Designing a minibinder for an archaeal protein

A tryptophan on a helix, with an isoleucine, a tyrosine and a phenylalanine nearby, marks the site on this target, an archaeal pyridoxamine 5'-phosphate oxidase N-terminal domain-containing protein. All structures and binding outcomes here are computed, not measured.

The target sequence: MDEKEVKREGIELMETSKAAYLTTIDAEGYPITRAMFNLRNKEQFPEFINFFLKEENEFAVYIGTNTSSSKYLHVKKNPKIAVYFCDPDEFKGIMFGGEVDIVENLELKRKIWLGWWTIYYSKGIEDPDYTLLRLAPKNARFYHRLQQINFELGKK

The starting binder, 67 residues long: MSDLSPEERRAIYDALMAILRRRVAELRAEFGDDDVPFSALMKIAKLARAVEKAYNGEFDPDDFLEQ

Predicted complex (target, then binder):
Amino acid sequence: MDEKEVKREGIELMETSKAAYLTTIDAEGYPITRAMFNLRNKEQFPEFINFFLKEENEFAVYIGTNTSSSKYLHVKKNPKIAVYFCDPDEFKGIMFGGEVDIVENLELKRKIWLGWWTIYYSKGIEDPDYTLLRLAPKNARFYHRLQQINFELGKK
Amino acid sequence: MSDLSPEERRAIYDALMAILRRRVAELRAEFGDDDVPFSALMKIAKLARAVEKAYNGEFDPDDFLEQ
Repeated sequence: MDEKEVKREGIELMETSKAAYLTTIDAEGYPITRAMFNLRNKEQFPEFINFFLKEENEFAVYIGTNTSSSKYLHVKKNPKIAVYFCDPDEFKGIMFGGEVDIVENLELKRKIWLGWWTIYYSKGIEDPDYTLLRLAPKNARFYHRLQQINFELGKK
Repeated sequence: MSDLSPEERRAIYDALMAILRRRVAELRAEFGDDDVPFSALMKIAKLARAVEKAYNGEFDPDDFLEQ
């Protein structure tokens, strides 16, 4: 597969994976992985399709989480993360690595918001417990059957 | 649905969302913030979306079925 085809397949995985699998580093240096909502999944989050079409970094990953969560504490101390997307039935996966940013821009946080999210963030978009994370990946690793392909992505 | 006033629709919406919010809080207290089973979060998210969809006039009873 050439680079253009691999990037297209990677975008498809980001758009269809049932979860975004986030790995953070805990205070003792251990990786901790959990499933997160995949906000780029077109079936689960059709409301965000246009947002991702306008996103300048085609591989940017967004994750909403609670400020009170351990994953927030992990990334505050160590911003190095990985996010994995997959289709296990097709034996495809893509991992993105880099340093995560905590989104401070309220305008951006308003674009990544759904009204029913008040079940998690009862005070709405400005709930201090609402944290939005953004990864502009530095690298990617694509898996397709028995192939592994690595890419440098150092763009914003 | 079509028989409800806007005030009645809002009250039902608020009550259902409060129940779901309480359920999220219970799961987080039981399992910890990072250890809540993803399937439970997905089920609650699906229900919260169905509640919001119904509030917006798009009620579908199938949205509330387990299968």

The binder lays two helices across the target's Trp116, Ile119, Tyr120 and Phe37, while the loop between them meets a polar stretch of the target from Asn66 to Lys71. Each trial makes substitutions in the running best, initially the starting binder, and is compared with it.

1. What do Tyr13→Arg and Arg28→Leu in the first helix do together with Ala45→Gly in the second? Computed binding goes down, and the starting design stays. Leu28 gives up arginine's packing on target Asn66, hydrogen bond to Ser68 and salt bridge with Asp129. Gly45 loses alanine's fit against target Phe37 and Trp116, and Arg13 makes no lasting contact. Either loss could be responsible.

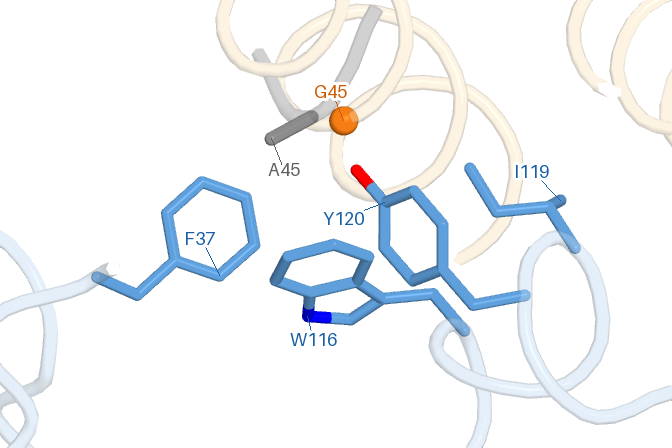
Ala45→Gly, with the old side chain in gray, the new residue in orange and target Phe37, Trp116, Ile119 and Tyr120 in blue. Dashes in these pictures mark polar contacts in a single prediction; the discussion ignores those that don't recur across predictions.

2. How about Val24→Met in the first helix, with Leu41→Glu and Ala48→Arg in the second? This design is predicted to bind more weakly and is set aside. Met24 adds target Ile119 to valine's contact with Tyr120. Glu41 still skims target Phe37 and Tyr120, and Arg48 still rests on Trp116 and Ile119. Charges beside these hydrophobic residues may be costly, though no substitution is tested alone.

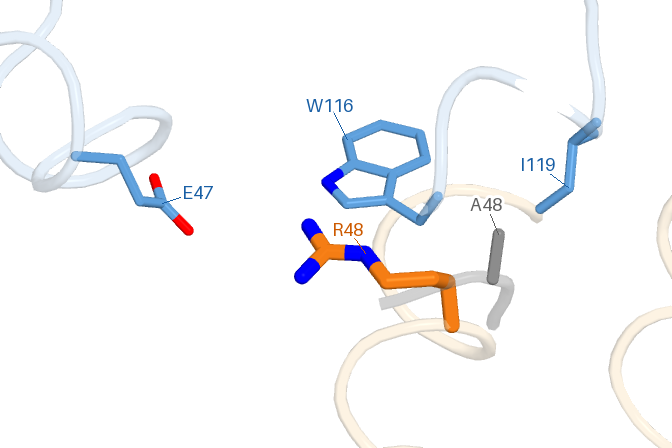
Ala48→Arg beside target Glu47, Trp116 and Ile119.

3. What follows from Asp33→Ile in the connecting loop? It is predicted to improve binding and enters the running best. Aspartate lies against target Ser69, whereas isoleucine lies against Asn66. Binder Arg28 and the Leu41 backbone gain hydrogen bonds to target Tyr120, while binder Asp34 trades contacts with target Arg34 and Lys71 for a bond to the Ser70 backbone. An uncharged, branched side chain may let the loop settle more favorably.

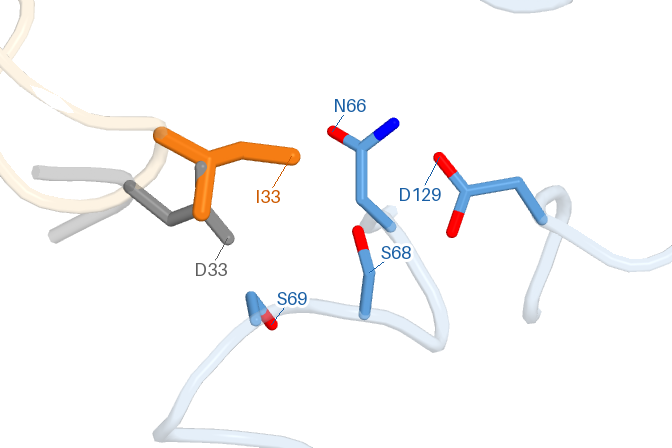
Asp33→Ile among target Asn66, Ser68, Ser69 and Asp129.

4. How does the first helix respond to Tyr13→Glu, Leu20→Met and Val24→Ala? Computed binding drops sharply, so none is kept. Valine sits against target Ile119 and Tyr120, which alanine hardly reaches, and binder Met17 also loses Ile119. Met20 only grazes that residue, as leucine does, and Glu13 has no stable partner. Thinner hydrophobic packing is a plausible cause.

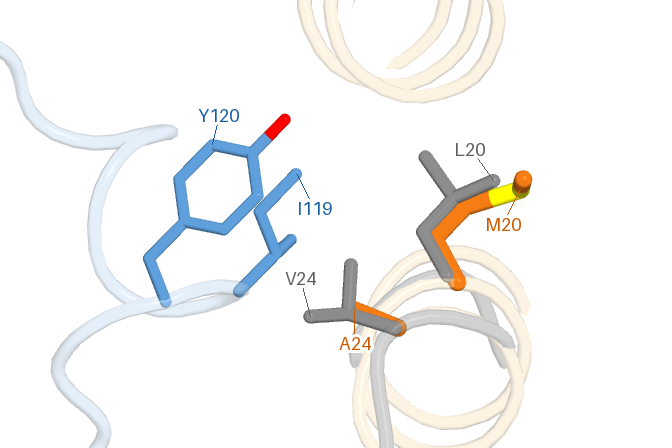
Val24→Ala and Leu20→Met near target Ile119 and Tyr120.

5. Does Ile44→Leu in the second helix make a difference? By the model, this design is more likely to bind, and it becomes the running best. Both isomers only brush target Ile119 and Tyr120. However, binder Arg28 and Leu41 now pack against Tyr120, and Ile33 against target Ser69, suggesting that the altered branching helps indirectly.

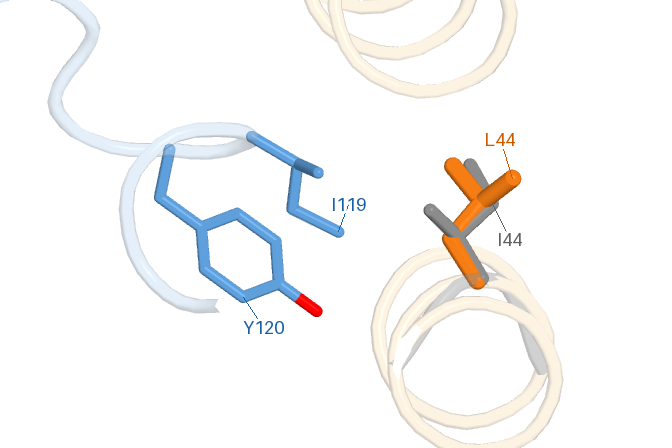
Ile44→Leu near target Ile119 and Tyr120.

6. What about Arg10→Gln, early in the first helix? Computed binding is about the same, and Arg10 stays. Neither side chain holds a contact with the target, so this charge seems to matter little.

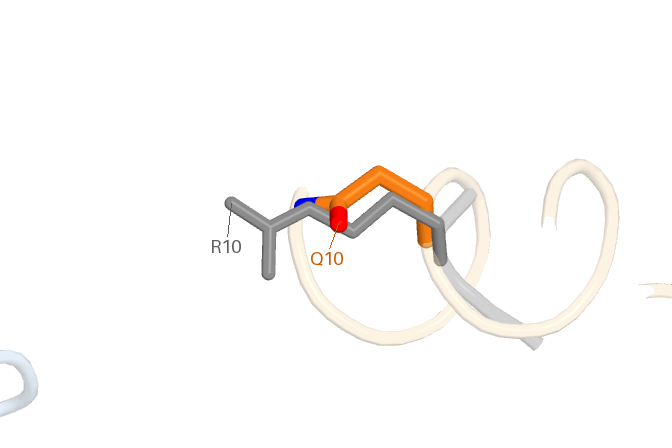
Arg10→Gln, with no target residue close enough to draw.

7. What does Ala40→Asp do in the second helix? The design is about level by the score, and alanine remains. Like the methyl group it replaces, the acidic side chain finds no regular partner on the target.

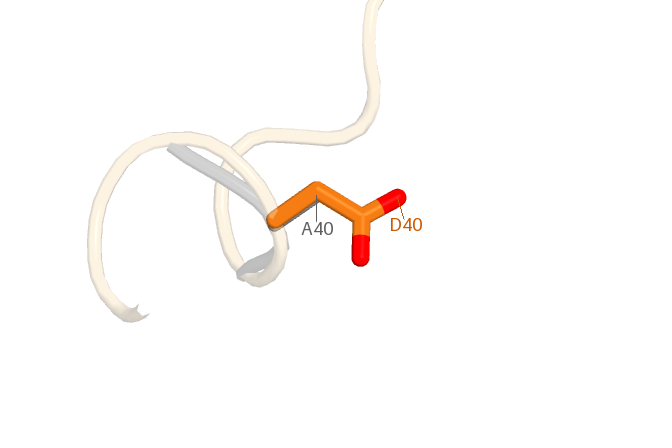
Ala40→Asp, with no target residue in range.

8. What comes of Glu8→Asp and Leu27→Ala in the first helix, plus Ile33→Asp in the loop? They are predicted to impair binding and are dropped. Positions 8 and 27 stay off the interface. Asp33 keeps target Ser69 and gains a salt bridge with Lys71, but loses Asn66, while binder Arg28 lets go of target Tyr120. This roughly reverses trial 3, pointing to position 33 as a likely cause, even though binder Asp34 also gains salt bridges.

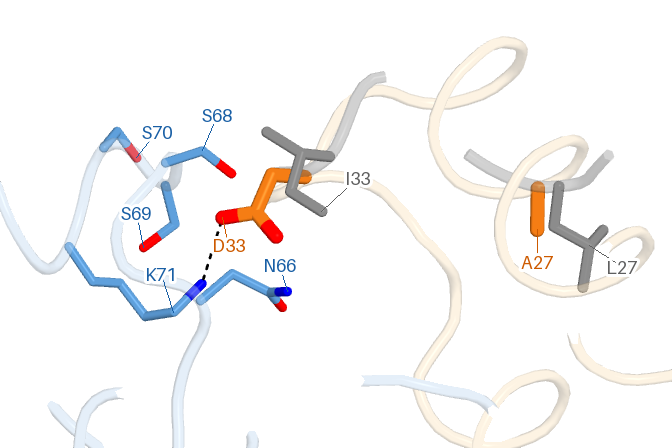
Ile33→Asp and Leu27→Ala, with target Asn66, Ser68, Ser69, Ser70 and Lys71.

9. How do Asp34→Glu in the loop and Phe38→Tyr and Leu41→Gln in the second helix fare? The design is far inferior by the score, and the running best stands. Glu34 keeps the bonds to target Ser70 and adds a salt bridge with Lys71. Tyr38 occupies phenylalanine's place against target Ala19, Ala35, Met36 and Phe37, possibly burying its hydroxyl without a partner. Gln41 meets target Phe37 but loses leucine's hold on Tyr120. Added polarity at 38 or 41 may be to blame, but the effects cannot be separated.

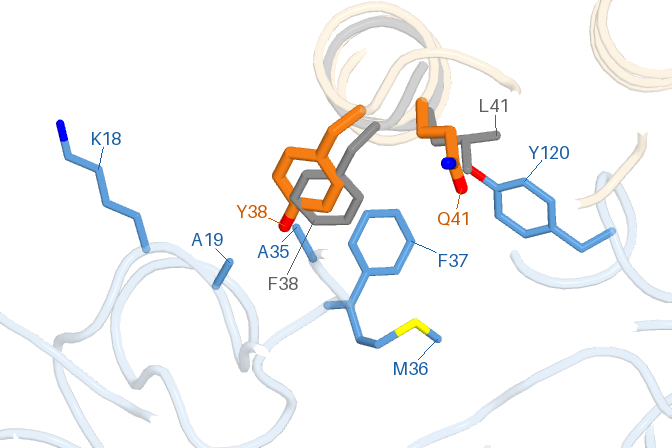
Phe38→Tyr and Leu41→Gln, with target Ala19, Ala35, Met36, Phe37 and Tyr120.

10. What happens with Arg49→Lys in the second helix? Predicted binding hardly moves, so arginine stays. Lysine preserves the hydrogen bond to the target's Gln44 backbone and the packing on Trp116. It lacks the salt bridge with target Glu47, which therefore appears dispensable.

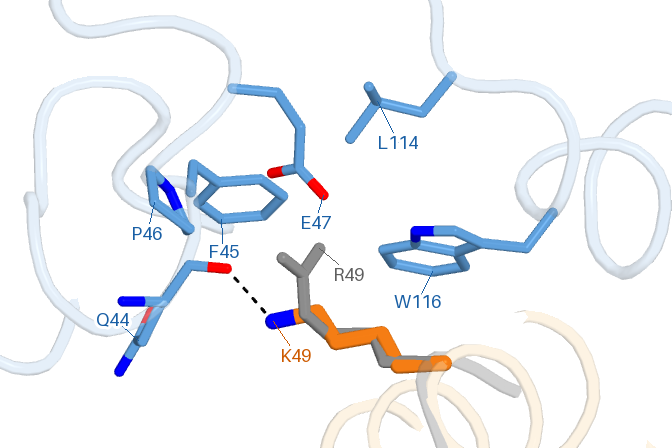
Arg49→Lys beside target Gln44, Glu47 and Trp116.

11. What about Leu41→His and Ala50→Gly in the second helix, with Asp62→Glu in a loop near the chain's end? Computed binding goes up, and all three join the running best. Leucine packs against target Tyr120 and bonds to it through the backbone; histidine packs against both Phe37 and Tyr120 and hydrogen-bonds to the latter. Binder Arg28 shifts from Tyr120 to a bond with target Asn66, and binder Asp34 gains a salt bridge with Lys71. A ring able to hydrogen-bond plausibly suits these aromatic neighbors, and positions 50 and 62 have no lasting target contact, but His41 is not tested alone.

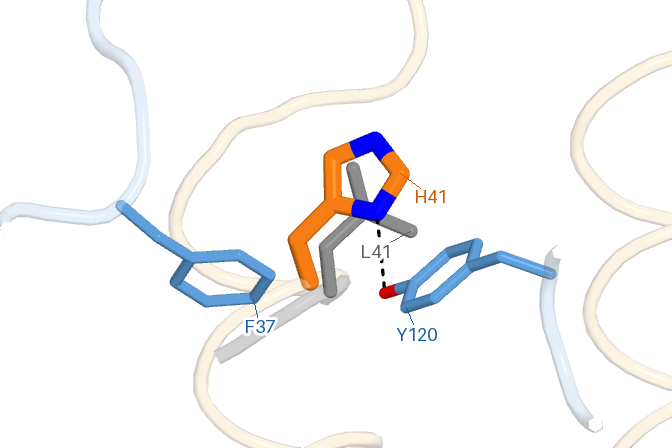
Leu41→His beside target Phe37 and Tyr120.

12. Does Ala25→Gly in the first helix change anything? The design is about as likely to bind, by the model, and Ala25 is retained. Neither residue engages the target. Binder Arg49 loses its salt bridge with target Glu47, again at little apparent cost.

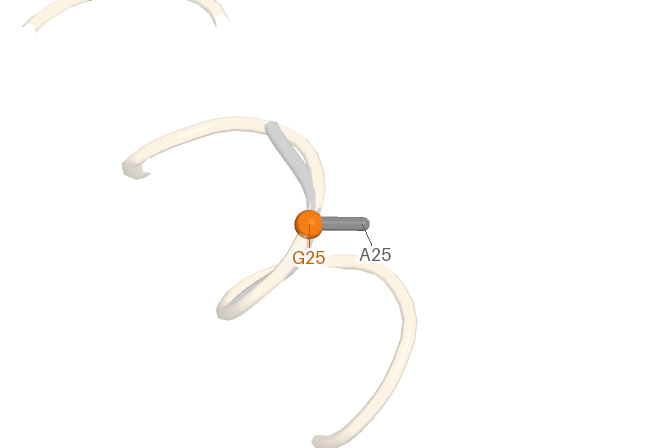
Ala25→Gly, with no target residue near enough to show.

13. How does Ala40→Asp fare now that its neighbor is His41? Computed binding is again essentially unchanged, and the substitution is left out. Position 40 still has no steady contact with the target.

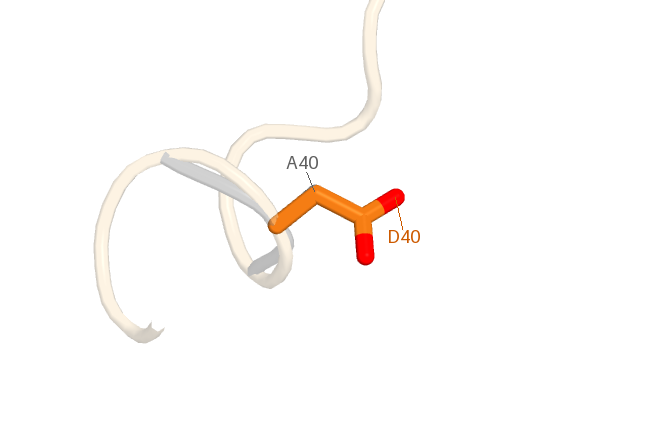
Ala40→Asp, with no nearby target residue to draw.

14. What is the effect of Val51→Ala in the second helix? The design is predicted to bind about as tightly, and valine stays. Neither side chain settles against the target. Binder Arg21 and Glu52 lose packing on target Ser122 and Gly115, respectively, suggesting that those contacts are minor.

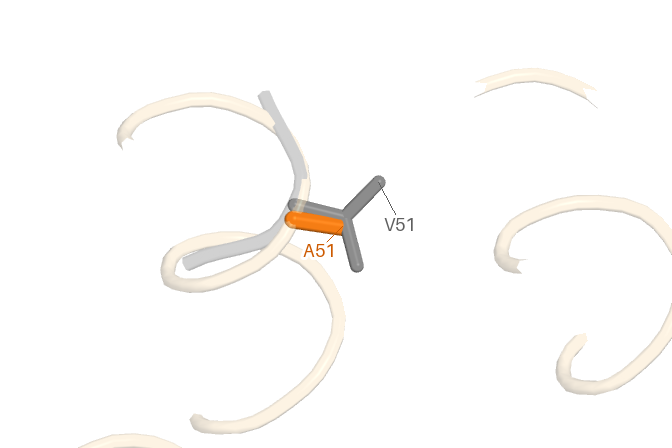
Val51→Ala, with the target too distant to draw.

15. And Phe31→Tyr, late in the first helix? The score shows little difference, so Phe31 remains. Unlike the ring at binder position 38, this one has no persistent target contact, with or without a hydroxyl.

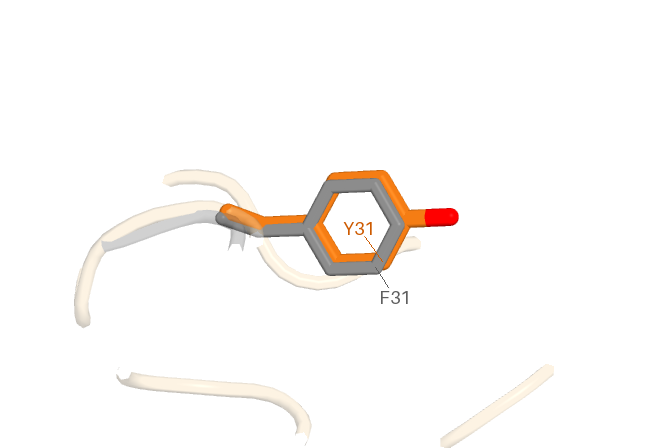
Phe31→Tyr, with no target residue close by.

16. What does Arg49→Lys do in the design carrying His41? Computed binding holds about level, and arginine is kept. As in trial 10, lysine maintains the contacts with target Gln44 and Trp116 while giving up Glu47.

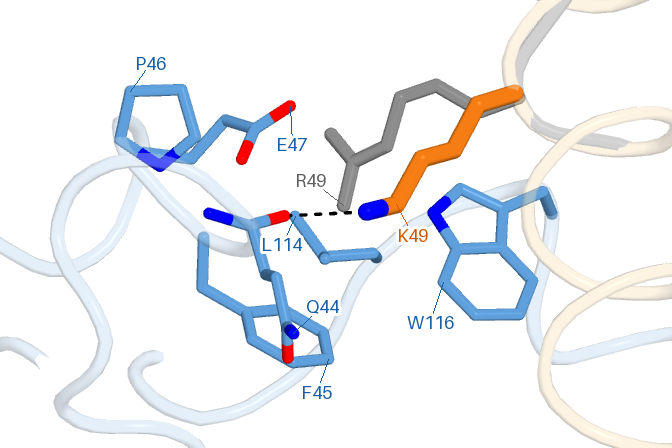
Arg49→Lys with target Gln44, Glu47 and Trp116.

The overall best is the design from trial 11, carrying Asp33→Ile, Leu41→His, Ile44→Leu, Ala50→Gly and Asp62→Glu. By the model, it is far more likely to bind than the start, and its interface is predicted with confidence.

Its sequence: MSDLSPEERRAIYDALMAILRRRVAELRAEFGIDDVPFSAHMKLAKLARGVEKAYNGEFDPEDFLEQ

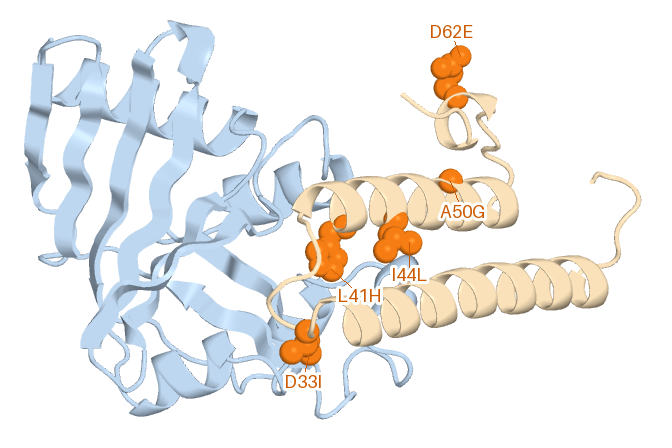
The final complex, with the target pale blue, the binder pale orange and side chains that differ from the start as orange spheres.

What does this target want from a binder? The predictions favor hydrophobic cover for the target's Trp116, Ile119, Tyr120 and Phe37, supplied by binder Met17, Val24, Met42, Ala45 and Ala48, with Leu44 at the edge. Binder Phe38 lies against the target's Ala19, Ala35, Met36 and Phe37, and His41 offers both a ring and a hydrogen bond to target Tyr120. In the binder's loop, they favor isoleucine over aspartate at 33, beside an Asp34 that meets target Ser70 and Lys71. Long polar binder side chains add hydrogen bonds to the target around the rim: Arg21 to Thr118, Arg28 to Asn66, Glu52 to Trp116, and arginine or lysine at 49 to Gln44.

The predictions disfavor designs that shrink binder positions 24 or 45, put leucine at 28, place charges at 41 or 48, or pair Tyr38 with Gln41, although each of these warnings comes from substitutions made in groups.